Q: The target is an HPr family phosphocarrier protein from Spiroplasma: MNCIIYAVQIDDEKKIGLHARPIAKIAVAISKYKNIEVEVIKLPDNADITKPVKLTGNETKVKAKSVLNFLGLQAKNFSKIAFIITKMDEKEEDKKLEEVKTEIISLLKEEKLIK

The starting minibinder is: MFKRLAKIAEDIKRGFRNVFKANAEMMRNRQGSPQAGRDFIKTTQDVAAELRQKVVDKAKQLPPEERAVILRMLDELDEVVKKGAEELEEIIAQ

Predicted structure:
């Protein structure tokens, strides 16, 4: 498995959305992984994130470690976003993808951006 | 607990090094305003201070000699953030 996709709807307790501080925390956390790339896309408001995400190829996709580009997605409260977590080295263990996903989920919960 | 906390401190340092590198690259390519760059620096310094303090608080549970090692690793983190901010400020001034 070369990549996994984690889609989520932002439900910010403060009604701000995905702002600079939580984005910086995500960027720092995922940047420690040497052979893993994390990208983020903003999904259409009507996307059904309870089903596997289907990428059209037209999505604006940014590197999650780039705080400035991440902010540029303008993910507001209730925006739907997807993290695309990819092995850059085929020898990297598949469980590493799940570790990164779990860390992103934990950060989003800690920042009260999801329940 | 010492080994886990030391790994966390090292991971945080590596994360900040890579984040500053990626965002300096963006600013060199003029993919952001000077004000956005300054806001990034301030936000990133604030996050670093928060994460640093969490590690300090956990390190209080360690014997003094182990705690000293963790604090020295956090001094390294401070240097990474300082140099990253200085580089980015230089890029913004150009």
């Amino acid at each position: 498995m070369n990549c996994i996709i984690y889609a989520v709807q932002i439900d910010d307790e403060k009604k701000i959305g995905l702002h600079a501080r939580p984005i910086a925390k995500i960027a720092v956390a995922i940047s420690k992984y040497k052979n893993i790339e994390v990208e983020v896309i903003k999904l259409p408001d009507n996307a059904d994130i309870t089903k596997p995400v289907k990428l059209t190829g037209n999505e604006t996709k940014v590197k999650a470690k780039s705080v400035l580009n991440f902010l540029g997605l303008q993910a507001k409260n209730f925006s739907k976003i997807a993290f695309i977590i990819t092995k850059m080295d085929e020898k990297e263990e598949d469980k590493k993808l799940e570790e990164v996903k779990t860390e992103i989920i934990s950060l989003l919960k800690e920042e009260k951006l999801i329940k | 607990m010492f080994k886990r906390l030391a790994k966390i401190a090292e991971d945080i340092k590596r994360g900040f090094r890579n984040v500053f590198k990626a965002n300096a690259e963006m600013m060199r390519n003029r993919q952001g305003s000077p004000q956005a760059g300054r806001d990034f620096i301030k936000t990133t310094q604030d996050v670093a201070a928060e994460l640093r303090q969490k590690v300090v608080d956990k390190a209080k549970q360690l014997p003094p000699e182990e705690r000293a090692v963790i604090l020295r690793m956090l001094d390294e983190l401070d240097e990474v953030v300082k140099k990253g901010a200085e580089e980015l400020e230089e890029i913004i001034a150009q």

A: All structures and binding effects here are computed predictions, not experimental findings.

Q: What does E50Y, in the binder's second helix, do?

A: Predicted affinity falls sharply. Binder Glu50 forms salt bridges with the target's Arg21 and Lys25, and neutral tyrosine cannot supply that charge pairing. The variant has no reliable placement on the target, so its own contacts are unknown.

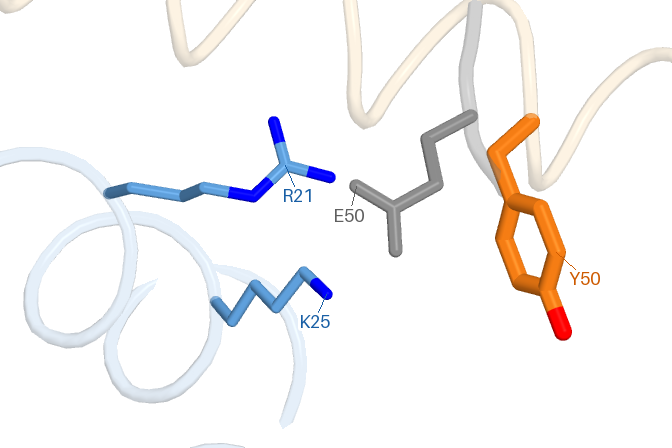
E50Y beside target Arg21 and Lys25, with the old side chain gray, the new one orange and target residues blue. Here and below, any dashes link polar atoms that lie close in one sampled model; some don't hold up in repeat predictions, and the text doesn't count them.

Q: What about N23S, in the first helix?

A: It lowers predicted affinity. Binder Asn23 hydrogen-bonds to the backbone of target Lys65, Val67 and Leu68 and rests against Ser66. Serine is polar too, but probably too short to replace the amide, and its binding geometry is uncertain.

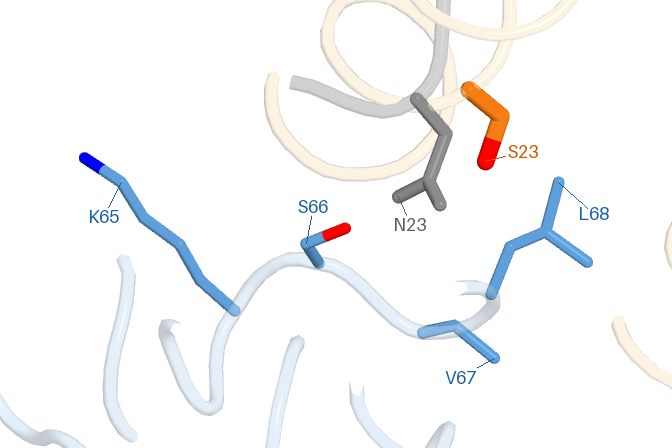
N23S with target Lys65, Ser66, Val67 and Leu68.

Q: And a larger residue there, N23Y?

A: Predicted affinity drops a long way, and no dependable complex emerges. A bulky ring likely cannot fit where asparagine meets the target's backbone.

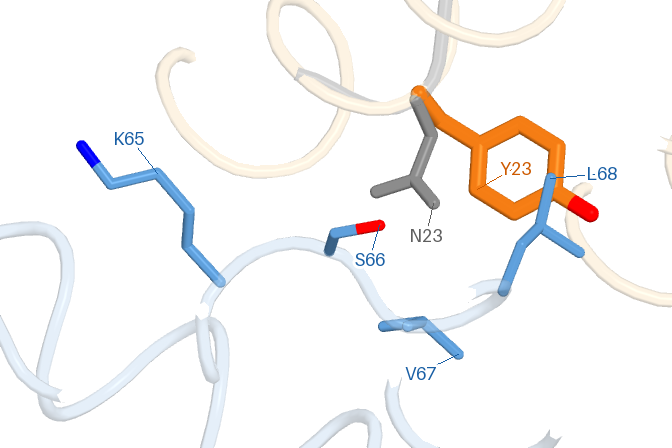
N23Y laid onto the earlier design's pose, with target Lys65 through Leu68.

Q: How does E50A fare?

A: This change brings a large fall in predicted affinity, with no trustworthy bound arrangement. Since small alanine and large tyrosine both do badly, the likely cause is losing the negative charge that pairs with target Arg21 and Lys25.

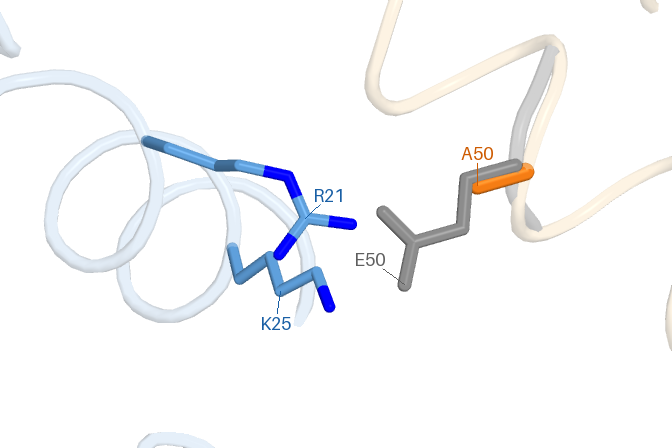
E50A with target Arg21 and Lys25.

Q: What happens with M26L, in the first helix?

A: Predicted affinity rises strongly, making this the current lead. Binder Met26 lies against target Leu68 and Asn69; leucine keeps both contacts and adds Ser66. Its branched, less flexible side chain may fit this patch more snugly while staying hydrophobic.

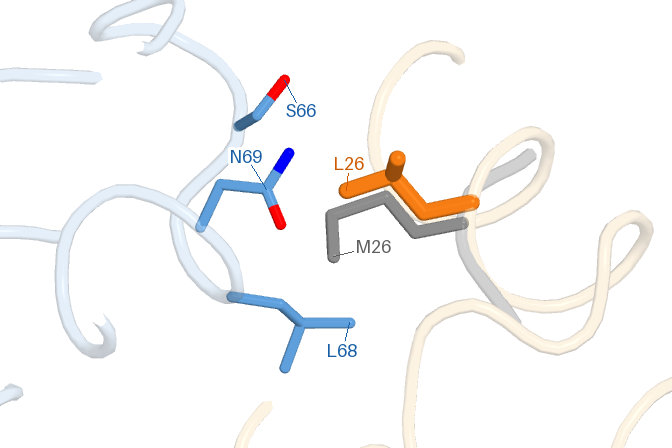
M26L with target Ser66, Leu68 and Asn69.

Q: With Leu26 carried forward, what does N18A do in the same helix?

A: Predicted affinity falls. Binder Asn18 hydrogen-bonds to the backbone of target Ser31, whereas alanine, with no polar side chain, only grazes that residue. Binder Arg14 also loses contact with target Lys32, and new packing between binder Asn23 and target Leu68 apparently does not compensate.

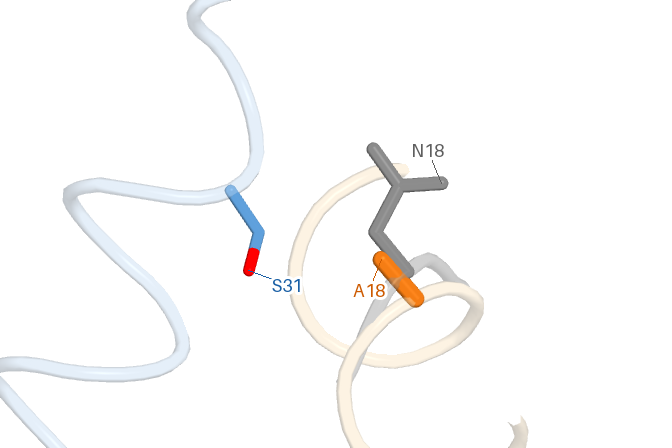
N18A with target Ser31.

Q: And A36Y, in the second helix?

A: There is a steep drop in predicted affinity. Binder Ala36 only just reaches target Leu68, and there may be no room for a ring. The variant cannot be placed with confidence, so crowding remains an inference.

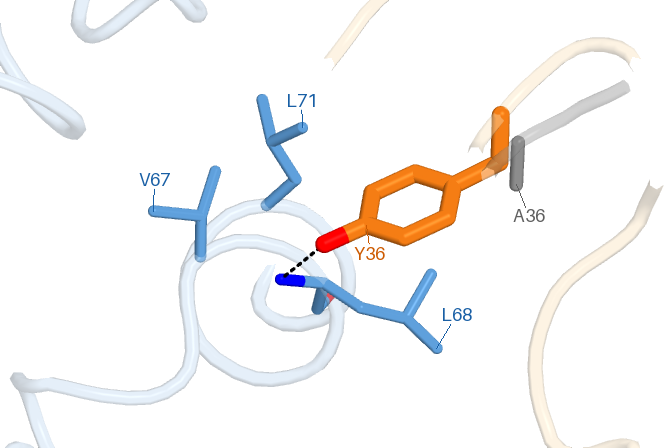
A36Y with target Val67, Leu68 and Leu71.

Q: What comes of D46N, further along that helix?

A: Predicted affinity goes down. Both side chains make only marginal contact with target Arg21, though removing a negative charge could weaken longer-range attraction. Elsewhere, binder Asp11 loses its salt bridge to target Lys32, and binder Glu50 comes near the like-charged target Glu110.

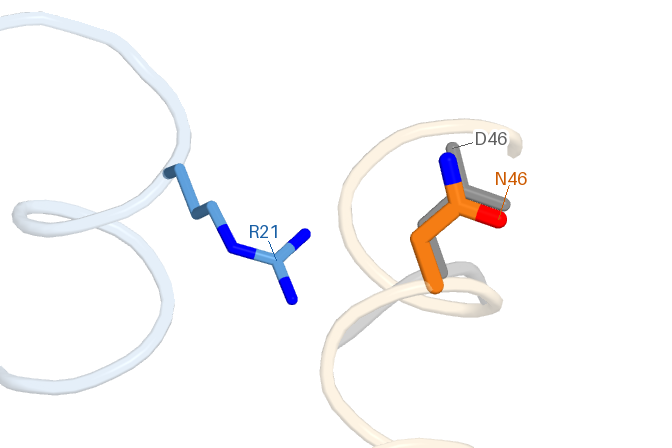
D46N with target Arg21.

Q: How does N23T compare with the current lead?

A: Its predicted affinity is far lower. Threonine touches target Leu68 but makes none of asparagine's backbone hydrogen bonds. Binder Leu26 also separates from target Ser66 and Leu68, and binder Met27 from Leu68, suggesting that Asn23 holds its neighbors in place.

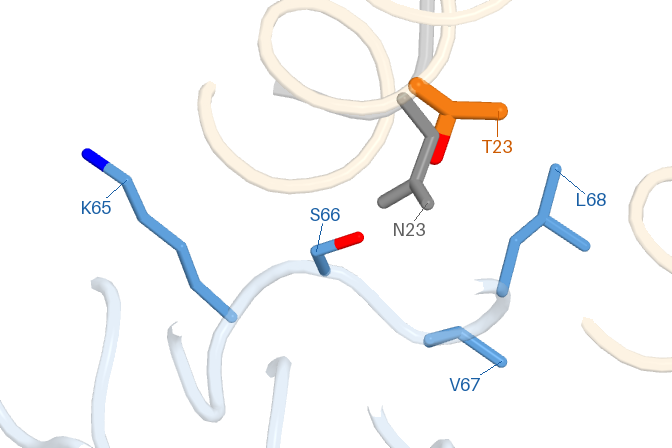
N23T with target Lys65, Ser66, Val67 and Leu68.

Q: What about I12L, in the first helix?

A: Predicted affinity rises, so Leu12 joins Leu26 in the current lead. Either side chain merely brushes target Val28, but binder Val47 gains packing against target Arg21. Leucine generally favors helices more than isoleucine does and may adjust the binder's fold, so the benefit is probably indirect.

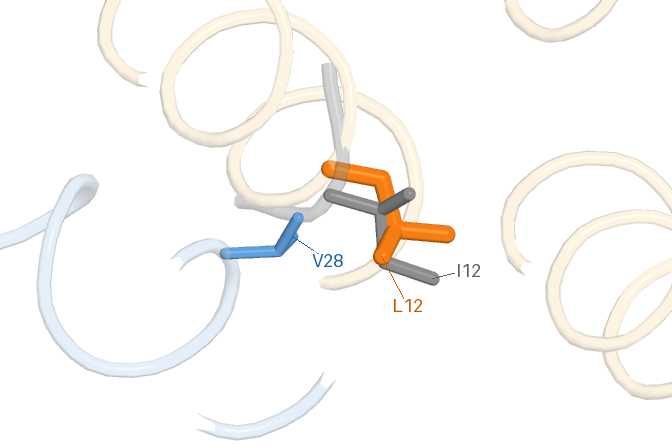
I12L with target Val28.

Q: And next door, D11Y?

A: Predicted affinity falls heavily. Binder Asp11 both packs against target Lys32 and forms a salt bridge with it. Tyrosine preserves only the packing, which suggests that the charge is what counts.

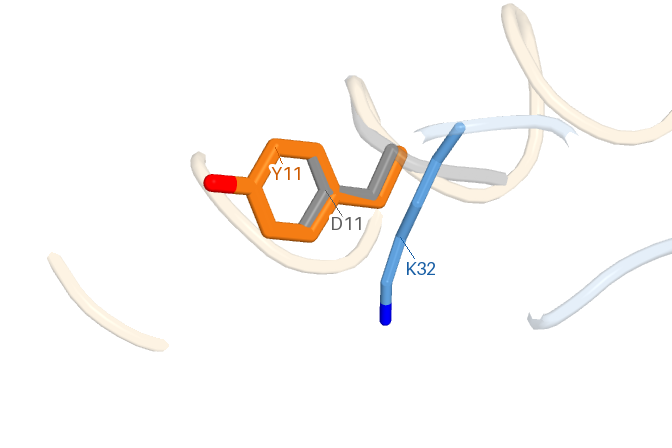
D11Y with target Lys32.

Q: What does V47L do in the second helix?

A: It sharply reduces predicted affinity. Binder Val47 sits against target Arg21 and Lys25, while leucine meets Ala24 and Lys25. Binder Glu50 loses its salt bridge to that lysine, and binder Leu26 loses target Leu68. The longer side chain may push the surfaces out of register.

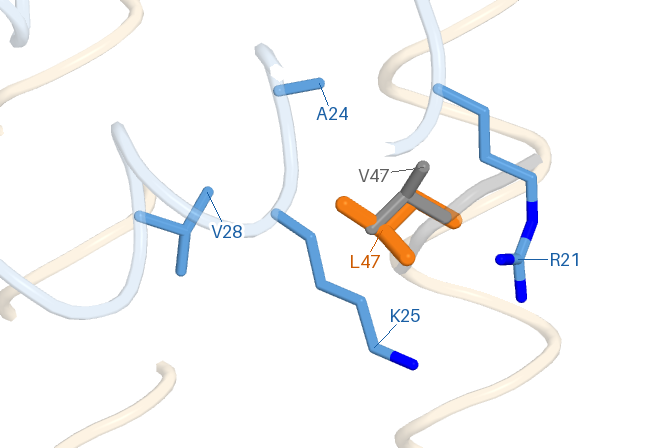
V47L with target Arg21, Ala24, Lys25 and Val28.

Q: How does the K54M step, also in that helix, turn out?

A: Predicted affinity falls by a wide margin. Binder Lys54 forms a salt bridge with target Glu110, which methionine scarcely contacts, and binder Asn23 also loses packing against target Val67. The bridge seems worth more than relief from the nearby positive charge of target Lys25.

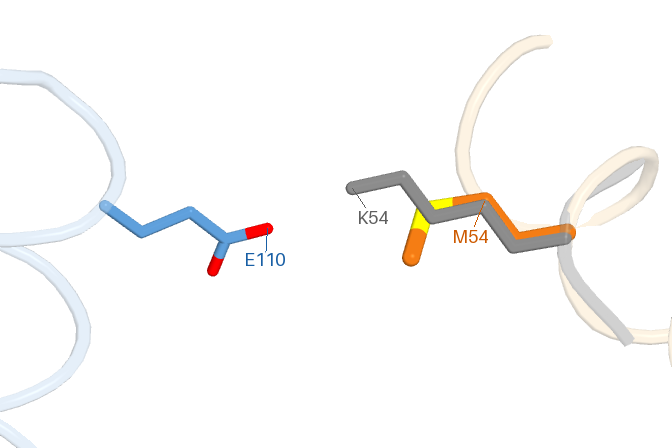
K54M with target Glu110.

Q: What about N23W?

A: Predicted affinity plunges, and the way this variant would sit is unresolved. Tryptophan presumably cannot reproduce Asn23's backbone hydrogen bonds or its close fit against target Ser66 and Val67. Serine, threonine and tyrosine also lose, pointing to a need for both the amide and its compact shape.

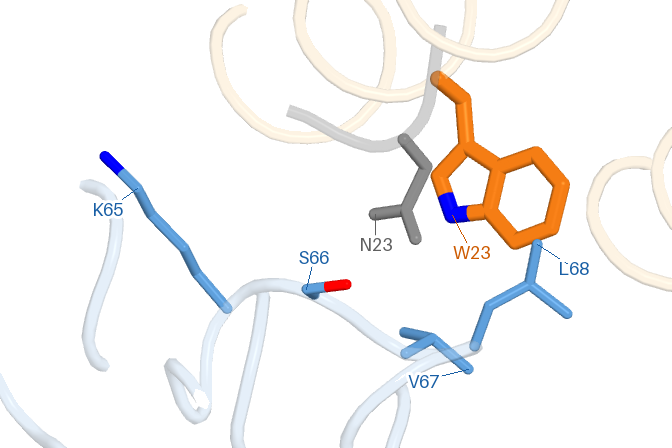
N23W with target Lys65, Ser66, Val67 and Leu68.

Q: And L74A, in the third helix?

A: Predicted affinity is essentially unchanged, and the current lead keeps Leu74. Neither side chain has a lasting contact with the target, which fits that result.

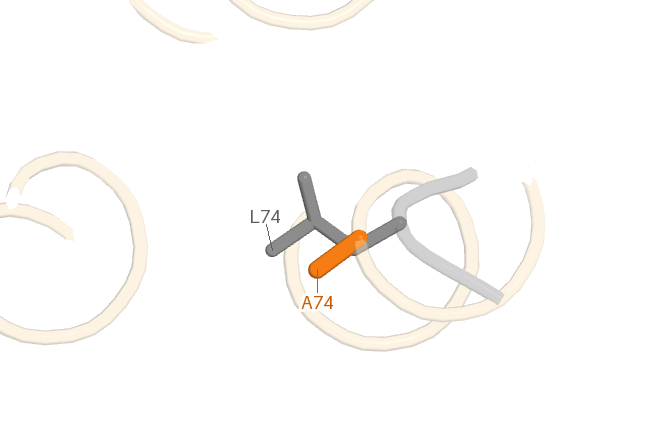
L74A, with no target residue near enough to be drawn.

Q: What does G32H, in a binder loop, do?

A: It raises predicted affinity and is kept. Binder Gly32 has no stable target contact, whereas histidine lies against target Leu68 and hydrogen-bonds to Asn69. Target Leu68 also gains binder Phe40 as a partner while losing binder Leu26. A ring with polar nitrogens plausibly suits this pairing of a hydrophobic side chain and an amide.

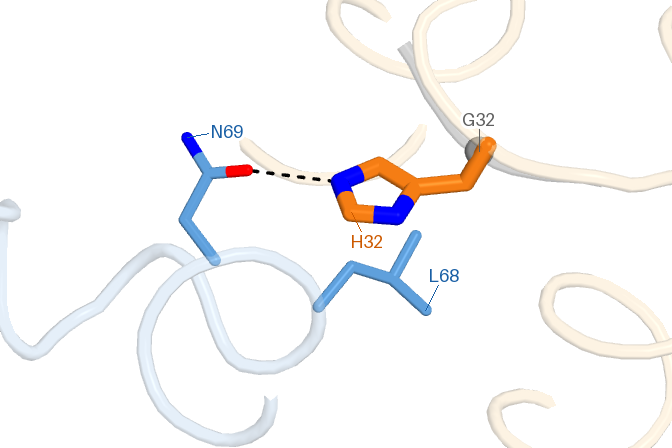
G32H with target Leu68 and Asn69.

Q: Which design ranks highest overall?

A: The one carrying I12L, M26L and G32H, with predicted affinity far above the start and a confidently modelled interface: MFKRLAKIAEDLKRGFRNVFKANAELMRNRQHSPQAGRDFIKTTQDVAAELRQKVVDKAKQLPPEERAVILRMLDELDEVVKKGAEELEEIIAQ

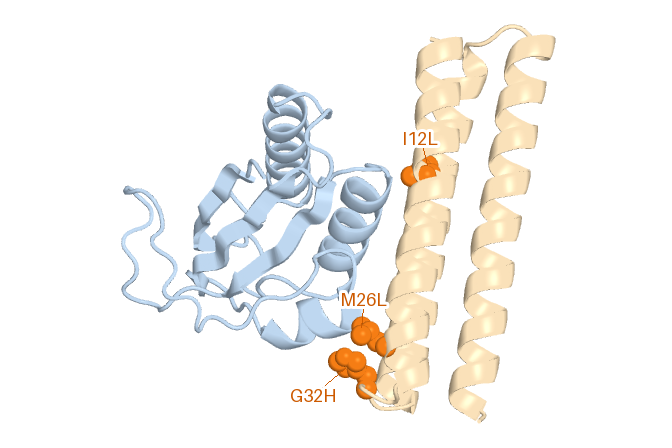
The whole final complex, with the target pale blue, the binder pale orange and side chains that differ from the start as orange spheres.

Q: What does this target want from a binder?

A: The predictions favor asparagines that bond to the target's backbone: binder Asn23 at Lys65, Val67 and Leu68, and binder Asn18 at Ser31. They also favor complementary charges, with binder Glu50 facing target Arg21 and Lys25, binder Asp11 facing target Lys32, and binder Lys54 facing target Glu110.

Around those anchors, the preferred binder residues are leucine at 26 and histidine at 32, covering the target's Ser66 to Asn69 patch, along with compact valine at 47. Leucine at 12 and aspartate at 46 appear to help less directly. The predictions argue against neutralizing the salt bridges, replacing either asparagine, or adding bulk at binder positions 36 and 47.